Biochemist: This site on a DUF3168 domain-containing protein from Microbacteriaceae mixes small hydrophobic and polar helical residues with loops bearing lysine, tyrosine and proline. How does a nanobody cover the greasy parts while satisfying the polar ones?

The target is: MRQHTAWLVATIQEIPALATKTFVTVAKYPAPSADVKVLPPYVVIHPTAGADKSDRLDGPAVTQSPRFVVHAVGLNADQAAWAAEAIKDQLLINGRGVIPEIPGERPGQVWYTSPLPIQLDTDVSPALCYHVAECGFSSDPA

The starting nanobody is: QVQLVETGGGLVQPGGSLRLSCTASGFDFELYAMTWYRQAPGKQRELVAVINVLGTTRNYTDSVRGRFTISRDNTKNMVYLQMNSLKPEDTAVYYCNVNQLDSWGQGTQVTVSS

Predicted starting complex, target first:
């Protein structure tokens, strides 16, 4: 999980405007909040439990399936959409998922879906717009 | 709490070199980009260099590109700035930082003077 999250973070950080504005919700240093303000655009990554599909019966996981929810946050819908598209362009090239570089593993292509329209977060002042994407990949031991 | 401690500054002649170090603690260092900033007397703090979490992408302000190199060691929670071909205009207090956190160490003074 940690290597997989680091790869995703590093890949998003290739986008200059997001390089110092990419956050992970389960990290010790928390995401932006009412008390920690960051000027959009910024990105919040929510790692989720990936399913371990290959070895449920007898021991350690063989294939990992890390999954992430990615919020691209903007001052308005256009900025959120810009950030979301910039992230998508790092993960999909000509509509095909990139293959992550994970030391000691053989990952497959990234899958990416964007199931929701741009959302408005009214729990902050001033309200912010955000885009929700989900992405992940399978990764086999080397 | 985030702590950032900069070391390695000093007085050096033009054309000389220095290597700055930053020890970071209080956060999951390996999950965040690290930056170097500098602030000359009477000026605003300015970005110098940025390094992503894996060290695979490094960016520099134009005035230092080709002369300065940012690097990191995630096993030691350290970030470095190798400064070569120093010029008097590089004179400043240098600070490291993480994801635009508004919490700063004391910095380390670099003075380039003949």
């Amino acid at each position: 999980m940690r290597q997989h999250t680091a790869w995703l973070v590093a890949t998003i950080q290739e986008i200059p405007a997001l390089a110092t504005k990419t956050f992970v919700t389960v990290a010790k240093y928390p995401a932006p909040s009412a008390d920690v303000k960051v000027l959009p655009p910024y990105v919040v990554i929510h790692p989720t439990a990936g399913a371990d599909k290959s070895d449920r019966l007898d021991g350690p996981a063989v294939t990992q399936s890390p999954r992430f929810v990615v919020h691209a946050v903007g001052l308005n819908a256009d900025q959120a959409a810009w950030a979301a598209e910039a992230i998508k362009d790092q993960l999909l090239i000509n509509g095909r998922g990139v293959i992550p570089e994970i030391p000691g593993e053989r990952p497959g292509q990234v899958w990416y879906t964007s199931p929701l329209p741009i959302q408005l977060d009214t729990d902050v002042s001033p309200a912010l717009c955000y885009h929700v994407a989900e992405c992940g990949f399978s990764s086999d031991p080397a | 709490q985030v702590q950032l401690v900069e070391t390695g500054g000093g007085l050096v002649q033009p054309g000389g070199s220095l290597r700055l170090s930053c020890t970071a603690s209080g956060f999951d260092f390996e999950l965040y980009a690290m930056t170097w900033y500098r602030q000359a007397p009477g000026k605003q703090r300015e970005l110098v260099a940025v390094i992503n979490v894996l060290g695979t992408t490094r960016n520099y302000t134009d005035s230092v590109r080709g002369r300065f190199t940012i690097s990191r060691d995630n096993t030691k929670n350290m970030v470095y700035l190798q400064m070569n071909s120093l010029k008097p205009e590089d004179t400043a207090v240098y600070y490291c930082n993480v994801n635009q956190l508004d919490s700063w160490g004391q910095g380390t003074q670099v003075t380039v003077s003949s």

Structural biologist: Initially, its CDR2 lies against the helix, while CDR1 and CDR3 mainly meet the loops. Numbering is sequential along each chain rather than by an antibody scheme. All structures and binding effects here are computed estimates that experiments would have to confirm.

Biochemist: Round one changes valine 50 to threonine, leucine 54 to tyrosine and glutamine 100 to threonine. How does binding respond?

Structural biologist: Predicted binding erodes sharply. Originally, binder Val50 grazes target Ala19 and Thr20, Leu54 rests on target Ala6 and Ala10, and Gln100 hydrogen-bonds to target Thr20. The variant has no reliable placement, and no single mutation can be blamed.

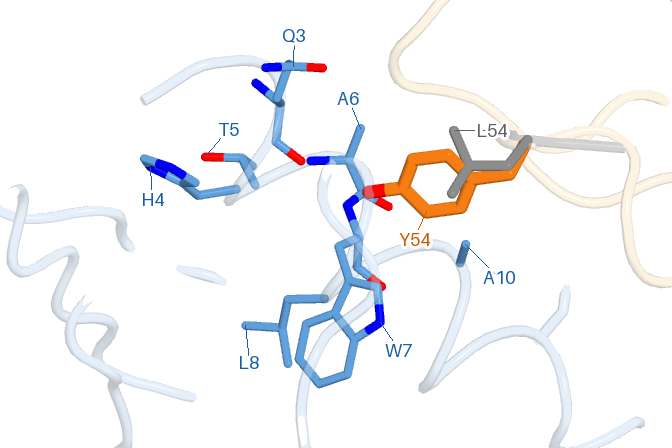
Leucine 54 to tyrosine, overlaid on the earlier pose, with the old side chain gray, the new orange, and target residues including Ala6 and Ala10 blue. Only one of the repeated predictions is pictured each time, with dashes for its possible hydrogen bonds; only those that persist from model to model count as bonds in the text.

Biochemist: Asparagine 52 to glycine, threonine 57 to isoleucine and glutamine 100 to glycine: stronger, weaker or unchanged?

Structural biologist: Much weaker, in the prediction. The glycines remove side chains that meet target Gln13, Thr20 and Lys21, while isoleucine puts hydrocarbon near target Glu14. Any could matter, and the new pose is uncertain.

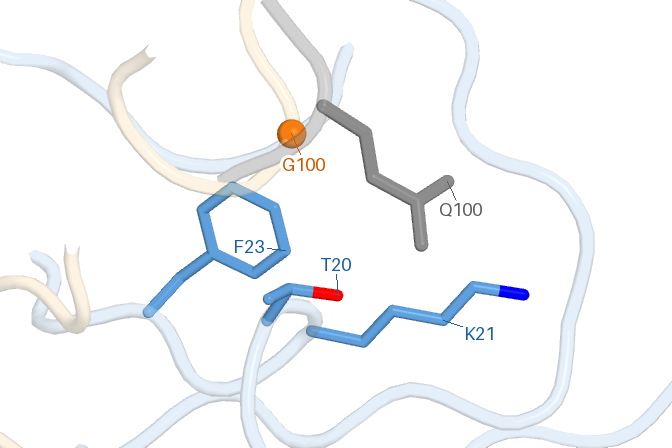
Glutamine 100 to glycine, overlaid on the earlier pose near target Thr20, Lys21 and Phe23.

Biochemist: Would asparagine 52 to glycine alone be a step backward or forward?

Structural biologist: Far backward for modelled binding, with no dependable pose. Binder Asn52 in CDR2 leans on target Gln13; glycine removes that side chain and may also loosen the loop.

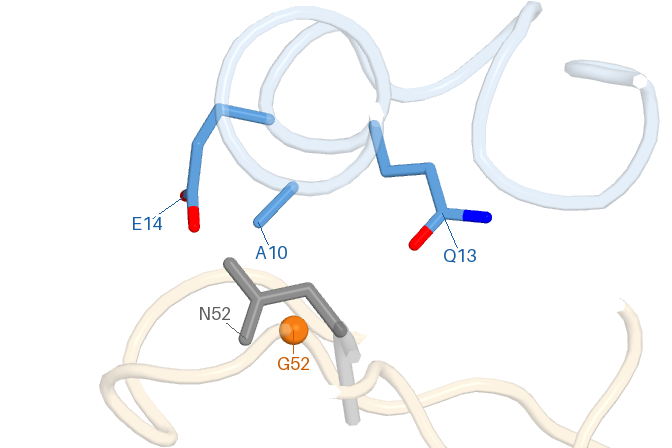
Asparagine 52 to glycine near target Ala10, Gln13 and Glu14.

Biochemist: Does threonine 35 to arginine, with valine 53 to isoleucine and asparagine 99 to leucine, gain or lose affinity?

Structural biologist: It loses much of its predicted affinity. Binder Thr35 skims target Thr20, Val53 fits against the helix, and Asn99 hydrogen-bonds to the backbone of target Thr22. Leucine's side chain cannot make that bond, and the larger residues may crowd, though their placement is unresolved.

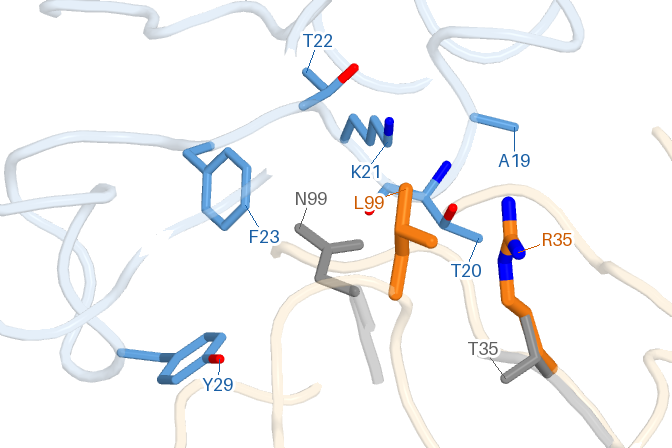
Asparagine 99 to leucine and threonine 35 to arginine, overlaid on the earlier pose near target Thr20 and Thr22.

Biochemist: What does leucine 54 to tyrosine do by itself?

Structural biologist: It badly erodes computed binding, leaving no trustworthy pose. Binder Leu54 covers target Ala6 and Ala10, and that small hydrophobic patch probably suits leucine better than a long, rigid aromatic group.

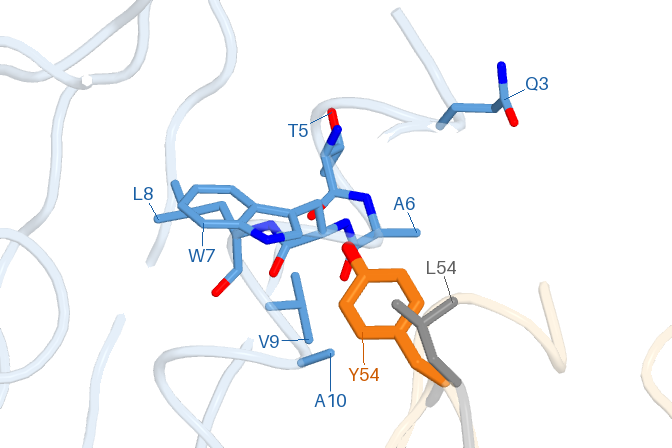
Leucine 54 to tyrosine, overlaid on the earlier pose near target Ala6, Trp7 and Ala10.

Biochemist: How would you classify aspartate 28 to arginine, tyrosine 32 to leucine and valine 53 to leucine?

Structural biologist: As a far weaker predicted binder. Binder Asp28 and Tyr32 hydrogen-bond to the target backbone at Lys28 and Tyr29, while Val53 meets target Ala6, Val9 and Ala10. Charge, aromaticity and shape change together, and no clear pose emerges.

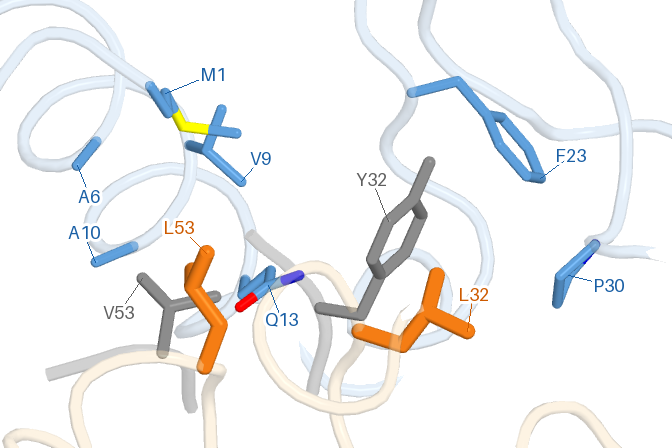
Valine 53 to leucine and tyrosine 32 to leucine near target Val9, Ala10, Phe23 and Pro30.

Biochemist: Is threonine 57 to valine a setback or an advance?

Structural biologist: A large setback for expected binding, with no settled pose. Binder Thr57 in CDR2 only brushes target Glu14. Valine is similar in shape but replaces hydroxyl with methyl, suggesting that polarity matters beside that carboxylate.

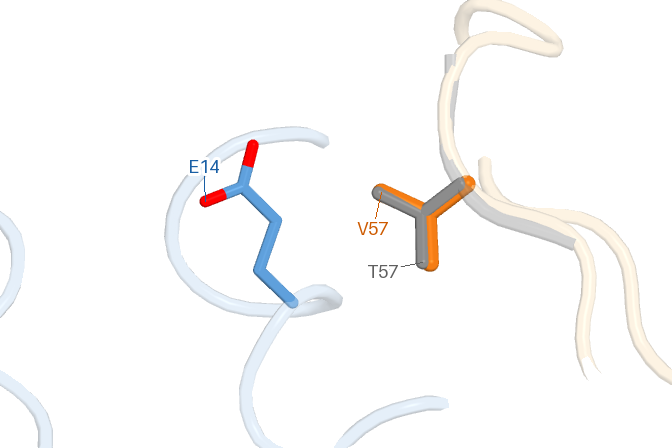
Threonine 57 to valine, overlaid on the earlier pose beside target Glu14.

Biochemist: Does threonine 57 to serine gain or lose affinity?

Structural biologist: It gains predicted affinity and becomes the current lead. Binder Ser57 sits against target Glu14 where threonine only brushes it, although binder Tyr32 loses contact with target Phe23. Dropping the methyl while keeping the hydroxyl may allow a closer fit.

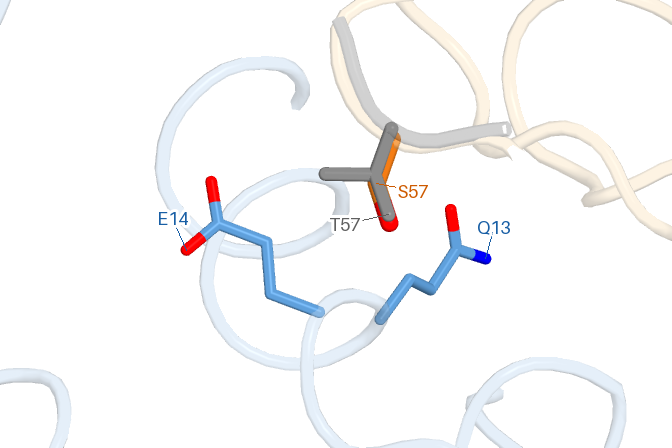
Threonine 57 to serine beside target Gln13 and Glu14.

Biochemist: On that lead, how does changing leucine 54, asparagine 99 and leucine 101 all to phenylalanine affect binding?

Structural biologist: Modelled binding falls steeply. In the lead, Leu54 covers the helix, Asn99 meets target Thr20 and Phe23, and Leu101 grazes target Pro30. The rings may be too bulky, but cannot be placed reliably.

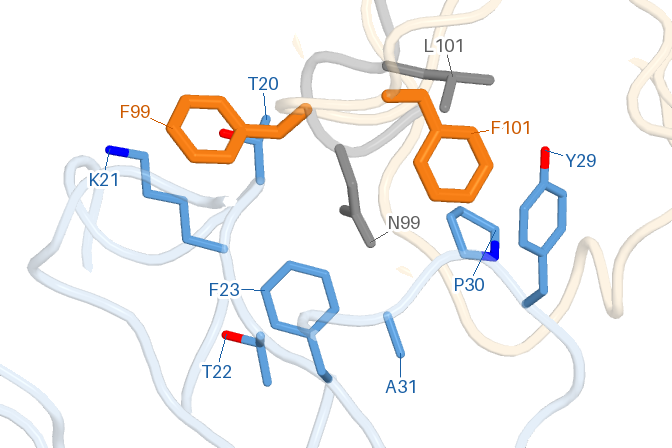
Asparagine 99 and leucine 101 to phenylalanine, overlaid on the earlier pose near target Thr20, Phe23 and Pro30.

Biochemist: Sort tyrosine 32 to isoleucine, threonine 56 to valine and asparagine 99 to glycine: stronger, weaker or unchanged?

Structural biologist: Predicted to be much weaker. Binder residue 32 trades contacts with target Ala27 and Pro30, including a backbone hydrogen bond, for target Tyr29. Val56 loses a faint helix contact, and Gly99 merely skims target Thr20. New contacts elsewhere, with target Ala6 and Val38, apparently cannot compensate.

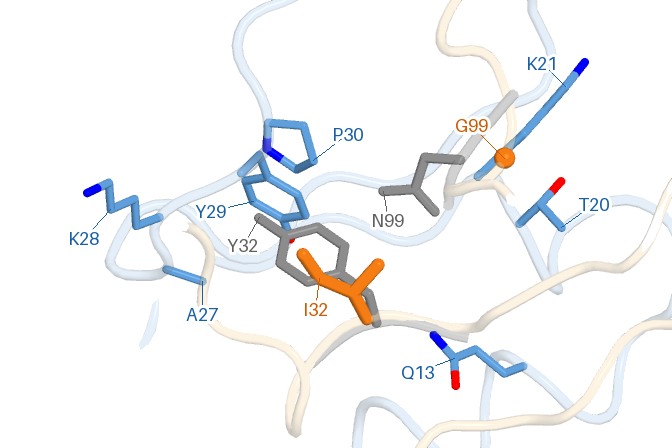
Tyrosine 32 to isoleucine and asparagine 99 to glycine near target Thr20, Tyr29 and Pro30.

Biochemist: Would valine 53 to proline, asparagine 99 to glycine and leucine 101 to tyrosine move things backward or forward?

Structural biologist: Backward; computed binding worsens greatly. Binder Val53 hydrogen-bonds through its backbone to target Gln13, and proline lacks the amide hydrogen. That is one possible cause, but the pose is uncertain and CDR3 changes too.

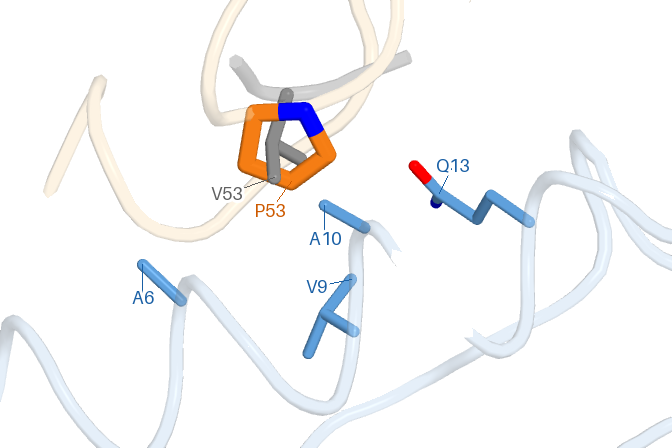
Valine 53 to proline near target Ala6, Val9, Ala10 and Gln13.

Biochemist: Does affinity rise or fall with asparagine 52 to glycine, valine 53 to proline and serine 57 to valine?

Structural biologist: It is expected to fall heavily. These CDR2 residues hold the helix around target Ala10, Gln13 and Glu14. No convincing pose remains, consistent with the earlier single mutations to Gly52 and Val57.

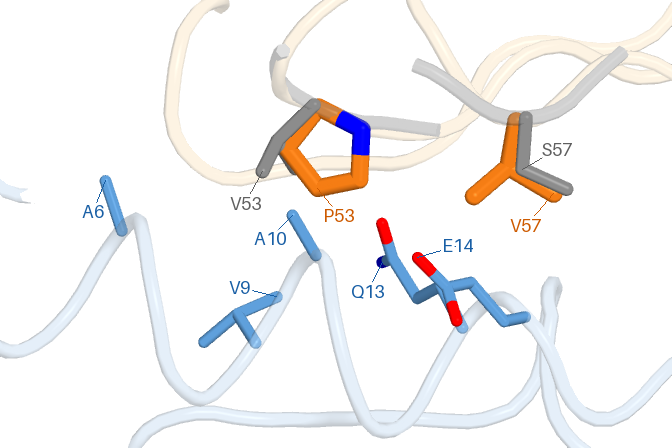
Valine 53 to proline and serine 57 to valine, overlaid on the earlier pose near target Ala10, Gln13 and Glu14.

Biochemist: What do asparagine 99 to glycine, glutamine 100 to aspartate and aspartate 102 to glutamate do to binding?

Structural biologist: They greatly boost predicted binding, and join Ser57 in the current lead. Binder residue 99 gives up packing against target Thr20 and Phe23, just grazing Thr20 and Tyr29. Residue 100 switches from target Lys21 to Tyr29, and Glu102 newly brushes target Val36. Binder Asp28 loses its hold on target Lys28.

These contacts don't readily explain the gain. Glycine may let CDR3 settle differently, but it also appears in two losing combinations, so the credit belongs to the set.

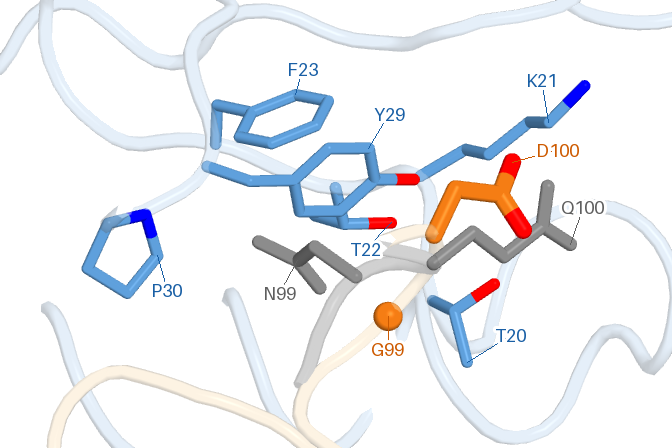
Asparagine 99 to glycine and glutamine 100 to aspartate near target Thr20, Lys21 and Tyr29.

Biochemist: In this background, is serine 57 to valine stronger, weaker or unchanged?

Structural biologist: Far weaker, as modelled. Both residues lie against target Glu14, so contact alone doesn't explain it. Valine presumably shields the carboxylate from water without offering a polar partner.

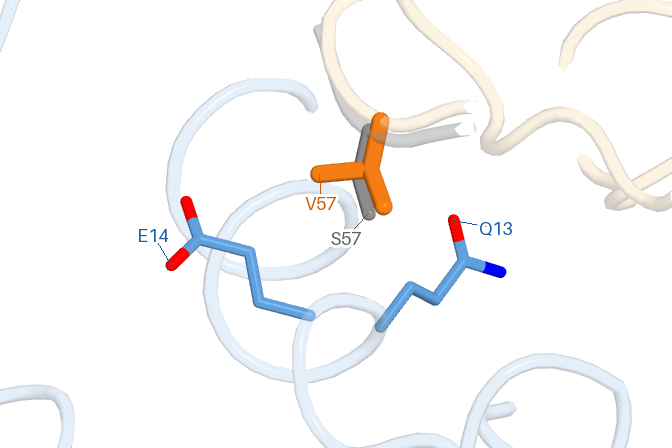
Serine 57 to valine beside target Gln13 and Glu14.

Biochemist: Are glutamate 30 to aspartate, serine 57 to threonine and glycine 99 to asparagine a retreat or an advance?

Structural biologist: A major retreat in predicted binding. Binder Asp30 gains a salt bridge to target Arg2, Thr57 hydrogen-bonds to target Glu14, and Asn99 bonds to the backbone of target Thr22. But the pose shifts: binder Val2 moves from target Pro30 to Tyr29, and Asn52 stops packing against target Ala10. The added polar bonds may not repay that rearrangement.

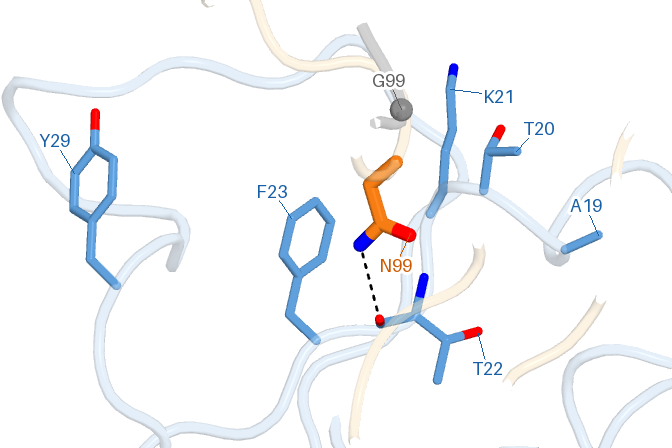
Glycine 99 to asparagine near target Thr20, Thr22 and Phe23.

Biochemist: Does tyrosine 32 to tryptophan gain or lose affinity?

Structural biologist: It loses predicted affinity. Binder Trp32 in CDR1 keeps target Pro30 and adds Phe23 and Tyr29, while binder Asp100 gains target Thr20. The extra contacts don't explain the loss; perhaps the larger ring introduces strain.

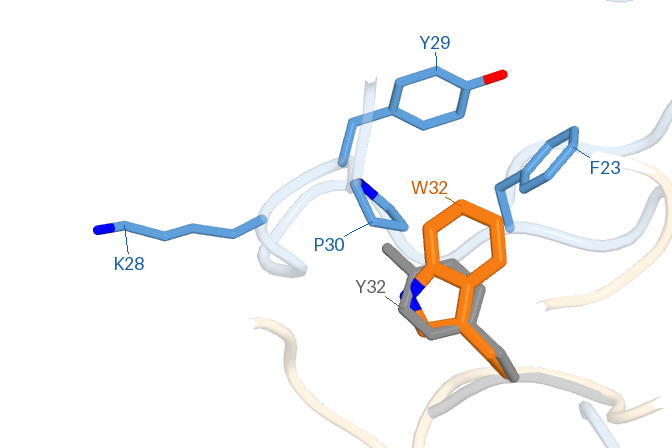
Tyrosine 32 to tryptophan near target Phe23, Tyr29 and Pro30.

Biochemist: Which design is best overall?

Structural biologist: The one carrying Ser57, Gly99, Asp100 and Glu102. It is predicted to bind far better than the start, with a confidently modelled interface.

Its sequence is: QVQLVETGGGLVQPGGSLRLSCTASGFDFELYAMTWYRQAPGKQRELVAVINVLGTSRNYTDSVRGRFTISRDNTKNMVYLQMNSLKPEDTAVYYCNVGDLESWGQGTQVTVSS

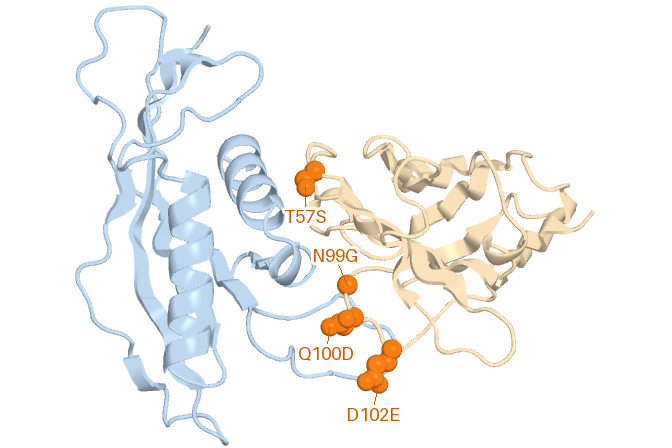
The final complex, with the target pale blue, the binder pale orange and side chains differing from the start as orange spheres.

Biochemist: So what does this target want from a binder?

Structural biologist: Along the helix, the predictions favor polar Asn52 and aliphatic Val53 and Leu54. Together these cover target Ala6, Val9 and Ala10 and hydrogen-bond to its Ala10 backbone and Gln13. Beside target Glu14, they favor a small hydroxyl residue, Ser57.

At the loops, binder Val2, Phe27, Tyr32 and Val98 surround target Pro30 with aliphatic and aromatic surfaces, while binder Ala33 and Leu101 meet target Thr20 and Ala31. In CDR3, Gly99, Asp100 and Glu102 are favored together, with Asp100 against target Tyr29.

The predictions argue against glycine at binder position 52, tyrosine at 54, valine at 57 and tryptophan at 32; other losing mutations appear only in combinations. Overall, they favor modest side chains of matching polarity over added bulk or extra contacts.